Q: A tryptophan sits on a loop in the binding site of the bacterial co-chaperonin GroES, our target: MKLRPLHDRVLLRVEKEEKTPAGIIIPDTVKERPKEGIVVAVGPGYYEEEPGDDNAAGKGEKRFVATEVKIGQKVLYEPWAANEIRLDGEEFILVRERNILGIKEG

The starting design is this 79-residue minibinder: SRRRRVIRYYRNRAYLFLKRAKALAERKGKEALFFRFHEDFVDEMEEIEREPDLEEMIRRMEEAFERGERFVEREFAGQ

The predicted pose of the binder on its target:
Amino acid sequence: MKLRPLHDRVLLRVEKEEKTPAGIIIPDTVKERPKEGIVVAVGPGYYEEEPGDDNAAGKGEKRFVATEVKIGQKVLYEPWAANEIRLDGEEFILVRERNILGIKEG
Amino acid sequence: SRRRRVIRYYRNRAYLFLKRAKALAERKGKEALFFRFHEDFVDEMEEIEREPDLEEMIRRMEEAFERGERFVEREFAGQ
């Protein structure tokens, strides 16, 4: 089953597996360190601010903010803002693009 | 800075809180409700992080966690 993210949501596959030498479980007590994921789906983006907000500059004009990340890119994301979901028995991460710190190139 | 350290503290606390709330929601078969709650909670925290007064930001963070903990208890921890 495929998930099509809406707005600025990005679906990631978790690339990093826990190190399990000899089957030892690695405890994860406190972790607010960036983690890596592979982009597998992206939302199209979103329109900013409702028209008619008080001092809005282009009255009646909505500004579309397109999603920058692309399918296949490796990204760093903030775990505290990432939602873990399971689709067809496989684990994924759903996160807003604003909580993706960067695209790793190379 | 002290502000950055306070924000890091609440982000770490949110990470642990949401991880535990997710586990509870899964046992109740309420993953969709948790997903919506998770997004709303993160959005709220990010809005609170924009509060320029550090003491007011802290107060709002504590209120957000209190409300979130009541929601989790009501929806995911009960019978």

How do they meet?

A: All structures and binding effects here are computed, and only experiments could confirm them. Target Trp80 is surrounded by Arg11 and Tyr15 from the binder's first helix and Val42, Met45 and Glu46 from its second. The second helix also sets Phe35 and His38 against target Asn83, while its Glu39, Asp43 and Glu46 form salt bridges with the target's cluster of Arg9, Arg96 and Arg98.

Q: Call the best design so far the parent. Following Phe35Tyr, how does the binder compare with it?

A: It is predicted to bind better and becomes the parent. The ring stays against target Asn83 and Ile85 but leaves Leu94. New hydrogen bonds, from its backbone to target Asn83 and to the backbone of target Arg86, probably outweigh that loss.

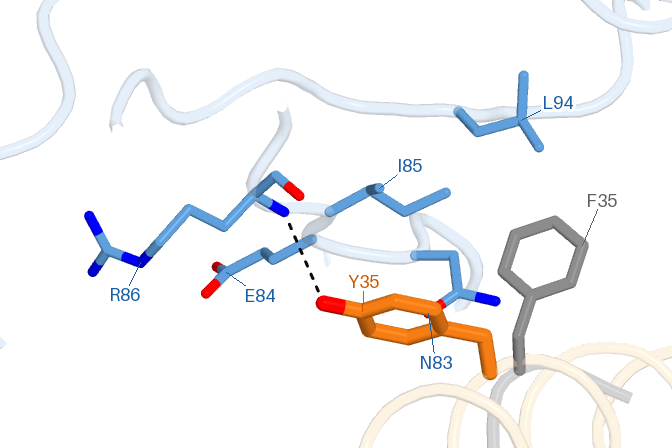
Phe35Tyr, old side chain gray and new orange, with target Asn83, Ile85, Arg86 and Leu94 in blue. The close-ups each come from a single predicted structure, whose polar contacts are dashed; the text counts only contacts that most of the models share.

Q: Does Asn12Arg/His38Tyr bring stronger binding?

A: No, predicted binding weakens sharply. In the parent, Asn12 grazes target Lys31 and Glu32, while His38 lies along target Ala81 to Asn83, hydrogen-bonding to Ala82's backbone. The variant cannot be placed reliably, and this round cannot separate the mutations.

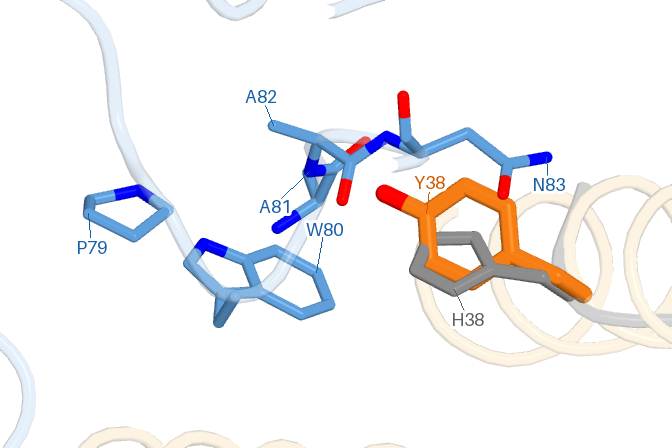
His38Tyr, overlaid on the parent's pose, beside target Pro79 to Asn83.

Q: What is expected of Asn12Arg alone?

A: Binding is likely comparable, so the parent stays. Arginine adds a salt bridge to target Glu32, perhaps too exposed to water to count for much.

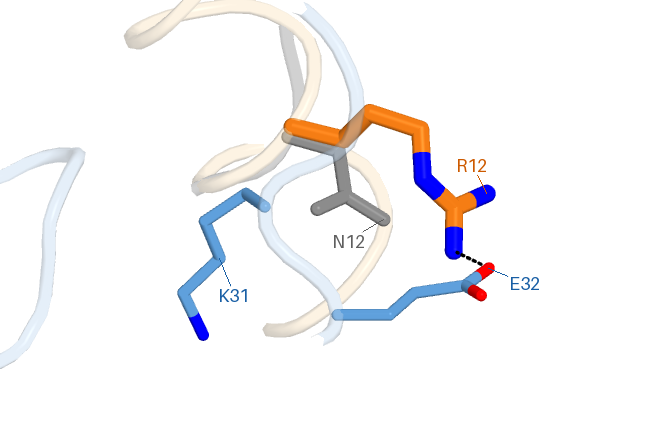
Asn12Arg with target Lys31 and Glu32.

Q: Is binding preserved with Glu39Arg?

A: No, it is predicted to fall greatly, with no dependable placement. Glu39 pairs with target Arg9 and Arg96, so reversing its charge presumably turns attraction into repulsion.

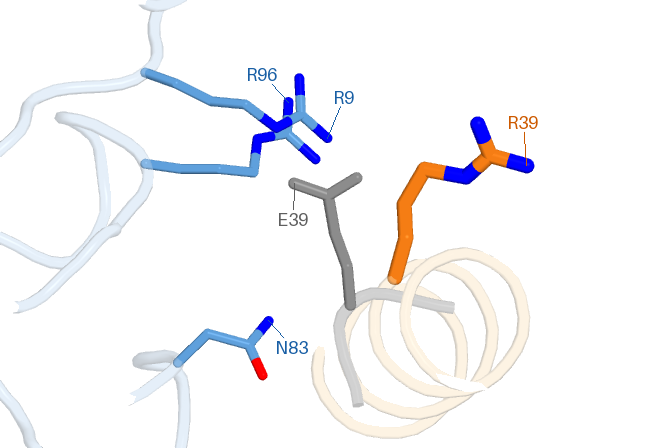
Glu39Arg with target Arg9, Asn83 and Arg96.

Q: Does Tyr15Glu/Asp43Glu gain or lose affinity?

A: It loses predicted affinity. Glu15 still touches target Pro79 and Trp80, but without an aromatic face, and Glu43 drops the salt bridges to target Arg96 and Arg98. Either could be responsible.

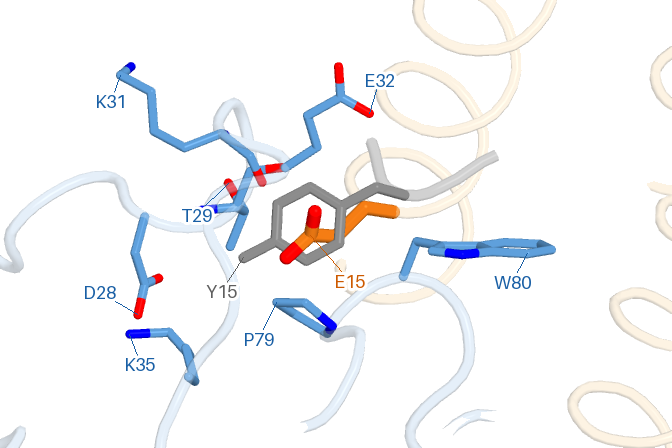
Tyr15Glu with target Lys31, Glu32, Pro79 and Trp80.

Q: How does His38Tyr alone compare with the parent?

A: It is modelled to bind far worse, with no trustworthy pose. The larger ring may not fit where histidine meets target Ala82, at least with its present neighbours.

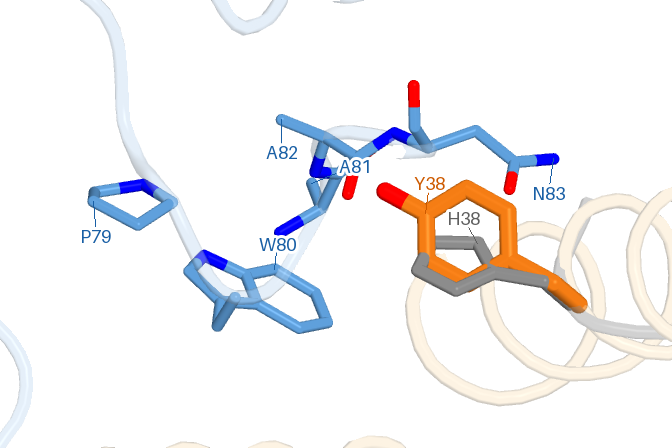
His38Tyr, superimposed on the parent's pose, near target Trp80, Ala82 and Asn83.

Q: Does Leu18Ala/His38Tyr strengthen binding?

A: Yes, stronger binding is predicted, and both mutations carry forward. Ala18 gives up leucine's faint contact with target Trp80. Tyr38 now rests against target Trp80 and Asn83, hydrogen-bonding to the backbone of Trp80 instead of Ala82. Since His38Tyr alone fares badly, trimming position 18 on the neighbouring helix probably makes room for it.

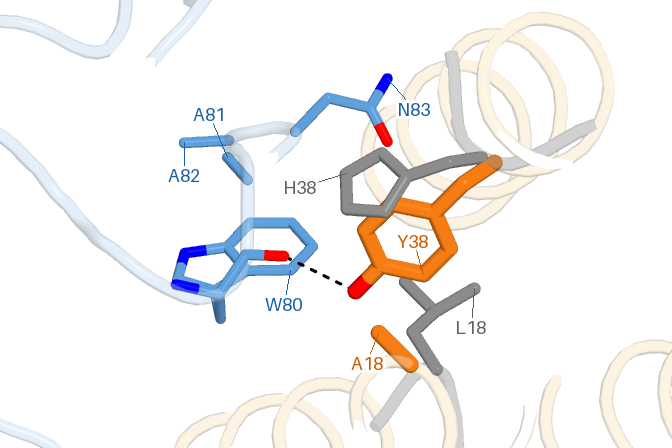
Leu18Ala/His38Tyr with target Trp80 to Asn83.

Q: What is the expected outcome of Tyr35Glu/Tyr38Met?

A: Binding is likely much impaired, and no reliable pose emerges. Removing both rings that flank target Asn83 plausibly costs packing and hydrogen bonds together.

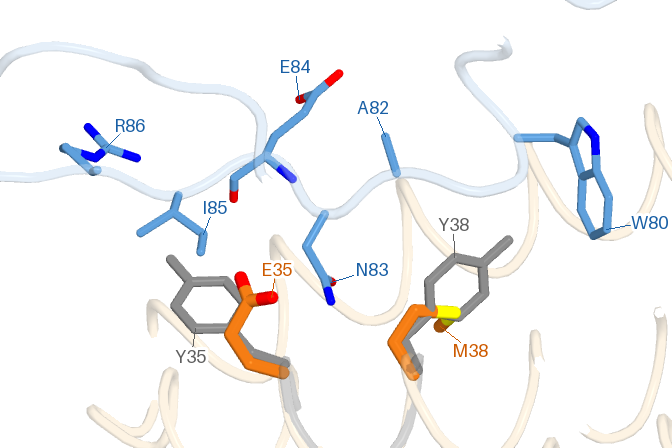
Tyr35Glu/Tyr38Met, overlaid on the parent's pose, with target Trp80, Asn83 and Ile85.

Q: Does binding hold up with Asn12Arg/Phe34Asn?

A: It holds and is predicted to improve, making this the parent. Arg12 leans more fully on target Glu32, while position 34 still only brushes target Asn83. Elsewhere, binder Tyr15 gains contact with target Lys31 and binder Lys22 pairs with target Glu91, though binder Tyr15 and Tyr35 lose hydrogen bonds. Asn12Arg alone is neutral on an earlier parent, so the gain may come from Asn34 or the combination.

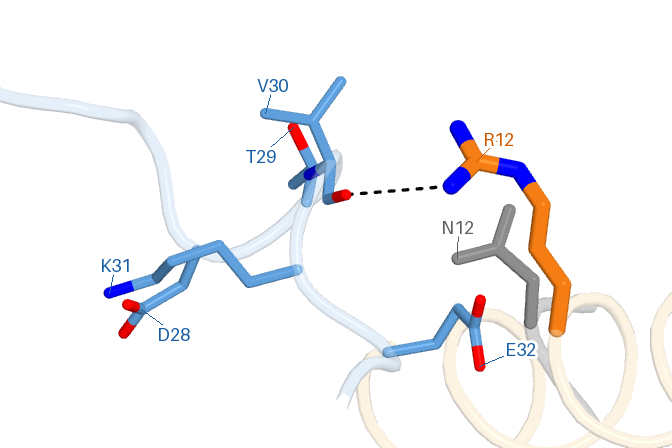
Asn12Arg with target Asp28 to Glu32.

Q: Is affinity gained or lost with Tyr38Trp?

A: Much is lost in the prediction. Tryptophan keeps contact with target Asn83 but leaves Trp80, bonding to Ala82's backbone instead. Binder Tyr15 also loses target Lys31 and Glu32, suggesting that the bulkier ring shifts the interface.

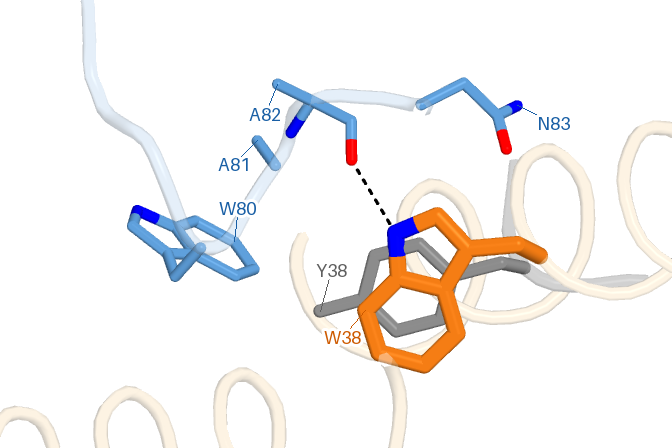
Tyr38Trp with target Trp80 to Asn83.

Q: Following Arg11Val/Tyr35Ile, how does the binder fare?

A: It is predicted to bind far worse. Val11 still touches target Trp80 but cannot form arginine's salt bridge to target Glu78, and binder Lys22 loses target Glu91. Ile35 retains tyrosine's contacts, so the lost charge pairs are plausible causes, though neither mutation is isolated.

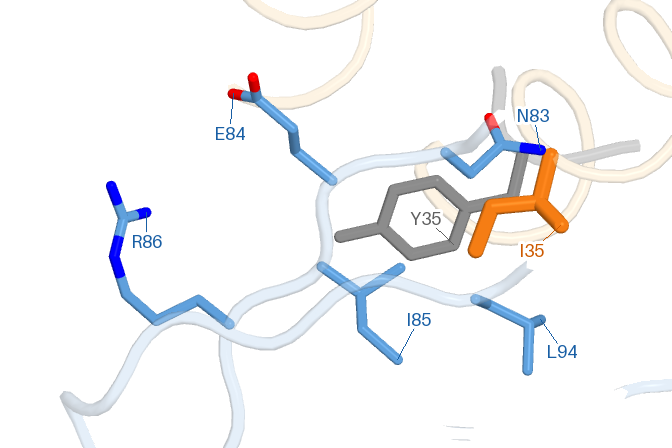
Tyr35Ile with target Asn83, Ile85 and Leu94.

Q: Does Tyr38Lys/Glu39Asp tighten binding?

A: No, computed binding weakens greatly. Lys38 hydrogen-bonds to the backbone of target Trp80 and Ala82 but no longer packs against Trp80. The shorter Asp39 reaches target Arg9 and misses Arg96. Both losses may contribute.

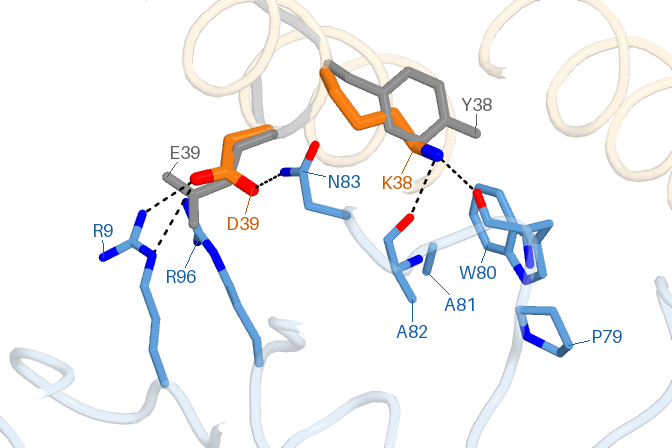
Tyr38Lys/Glu39Asp with target Arg9, Trp80, Ala82 and Arg96.

Q: What should we expect from Arg12Ala/Tyr38Thr?

A: Binding is likely impaired. Ala12 scarcely reaches target Glu32, and Thr38 keeps target Asn83 but loses Trp80. These smaller side chains seem to leave the interface underfilled.

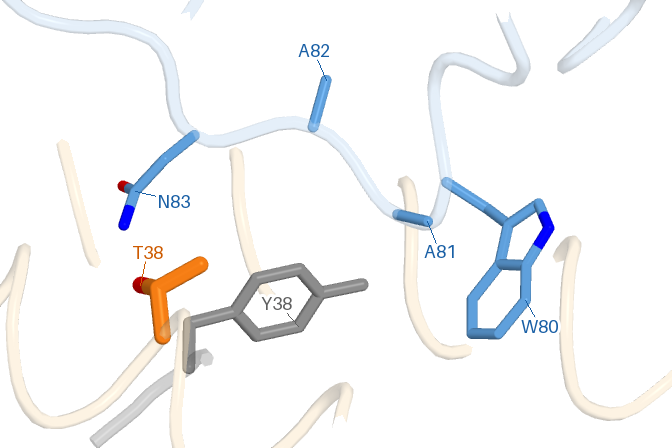
Tyr38Thr with target Trp80 to Asn83.

Q: Is binding maintained with Tyr38Phe?

A: No, predicted binding is reduced. Without the hydroxyl, the hydrogen bond to target Trp80's backbone disappears and the ring settles along Ala81 to Asn83. Binder Tyr15 also loses target Lys31 and Glu32. The hydroxyl probably holds the ring in place.

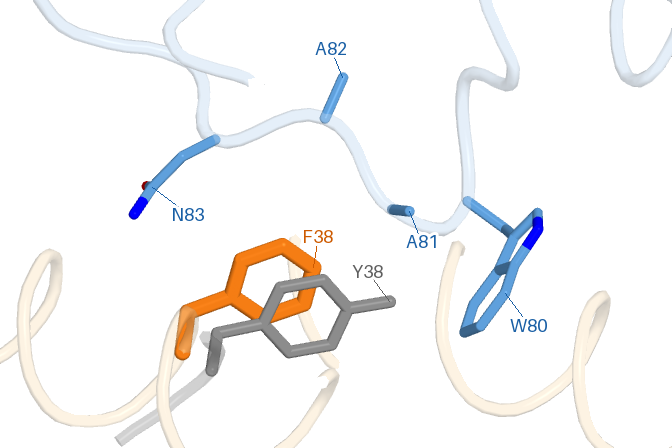
Tyr38Phe with target Trp80 to Asn83.

Q: Does Lys22Glu/Tyr35Phe raise or lower affinity?

A: It lowers modelled affinity greatly. Glu22 makes new hydrogen bonds, but forfeits the salt bridge to target Glu91 and brings negative charge beside target Glu84. Phe35 loses its backbone hydrogen bond to target Asn83 and trades Ile85 for Arg9 and Leu94. Repulsion may compound the cost of undoing the first round.

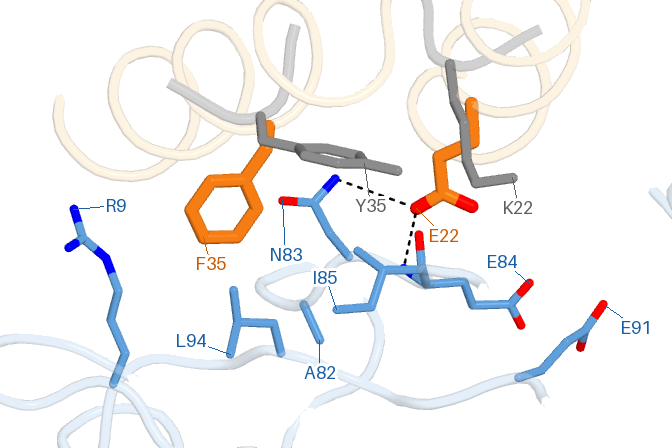
Lys22Glu/Tyr35Phe with target Asn83, Glu84, Glu91 and Leu94.

Q: How does Val42Ala/Met45Tyr compare with the parent?

A: It is expected to bind far worse. Ala42 keeps target Ala81 but loses Trp80, which Tyr45 touches as methionine does. A gap beside the tryptophan could explain this, as could the stiffer ring at 45.

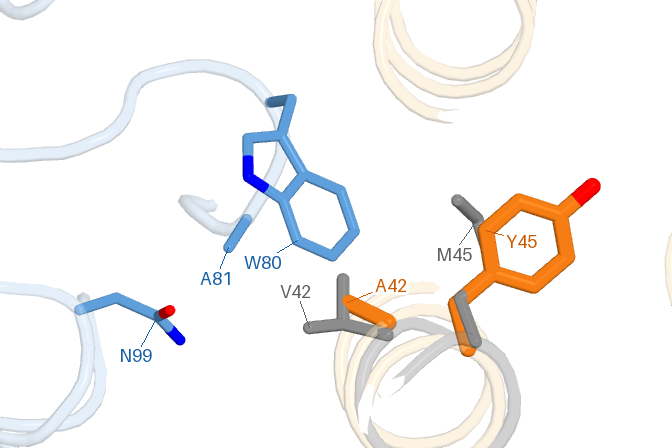
Val42Ala/Met45Tyr with target Trp80, Ala81 and Asn99.

Q: Does Asp43Glu alone bring stronger binding?

A: No, predicted binding roughly matches the parent, which stays. Glu43 loses the bridges to target Arg96 and Arg98, while binder Glu26 gains one to target Arg86, perhaps compensating. This points to Tyr15Glu as the cause of the earlier paired loss, although the parents differ.

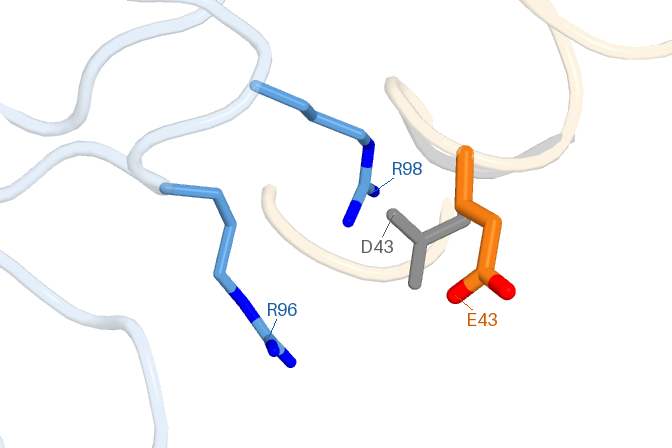
Asp43Glu with target Arg96 and Arg98.

Q: What is the forecast for Val42Leu/Glu49Met?

A: Binding is likely severely impaired. Leu42 still meets target Trp80 and Ala81, and Met49 sheds only a marginal contact with Trp80. However, binder Arg11 loses its bridge to target Glu78, and binder Tyr15 loses target Lys31 and Glu32. Leucine's bulk might displace the first helix, but Met49 cannot be ruled out.

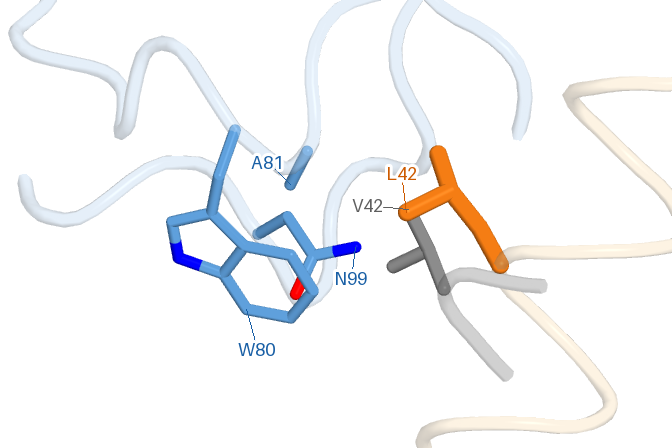
Val42Leu with target Trp80, Ala81 and Asn99.

Q: Is binding preserved with Lys19Tyr/Asn34Arg?

A: No, it is predicted to drop. Arg34 gains hydrogen bonds to target Asn83 and Glu84's backbone, but Tyr19 gives up lysine's salt bridge to target Glu84 and finds no lasting partner. The new bonds apparently do not compensate.

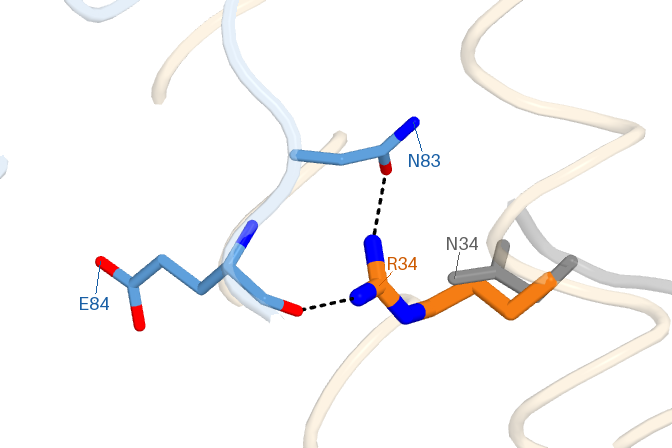
Asn34Arg with target Asn83 and Glu84.

Q: Which design comes out best overall?

A: Asn12Arg/Leu18Ala/Phe34Asn/Phe35Tyr/His38Tyr, which has a confidently modelled interface and is predicted to bind far better than the start. Its sequence is: SRRRRVIRYYRRRAYLFAKRAKALAERKGKEALNYRFYEDFVDEMEEIEREPDLEEMIRRMEEAFERGERFVEREFAGQ

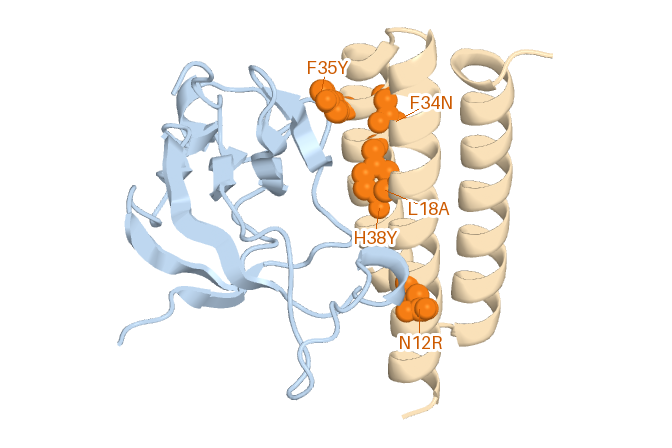
The final complex, target pale blue and binder pale orange, with side chains changed from the start as orange spheres.

Q: What does this target want from a binder?

A: The predictions favor enclosing target Trp80 with binder Arg11, Tyr15, Tyr38, Val42, Met45 and Glu46. They prefer tyrosine at binder positions 35 and 38, combining packing with hydrogen bonds, provided Tyr38 has a small neighbour at 18. They also favor matched charges: acidic binder residues, especially Glu39, facing the target's arginines, and basic ones at 11, 19 and 22 facing target Glu78, Glu84 and Glu91. Binder position 43 accepts either acid.

They argue against positive charge at binder position 39 and against swapping Tyr38 for other aromatics. Less certainly, because those mutations come in pairs, they discourage acids at 15 or 22 and resizing Val42.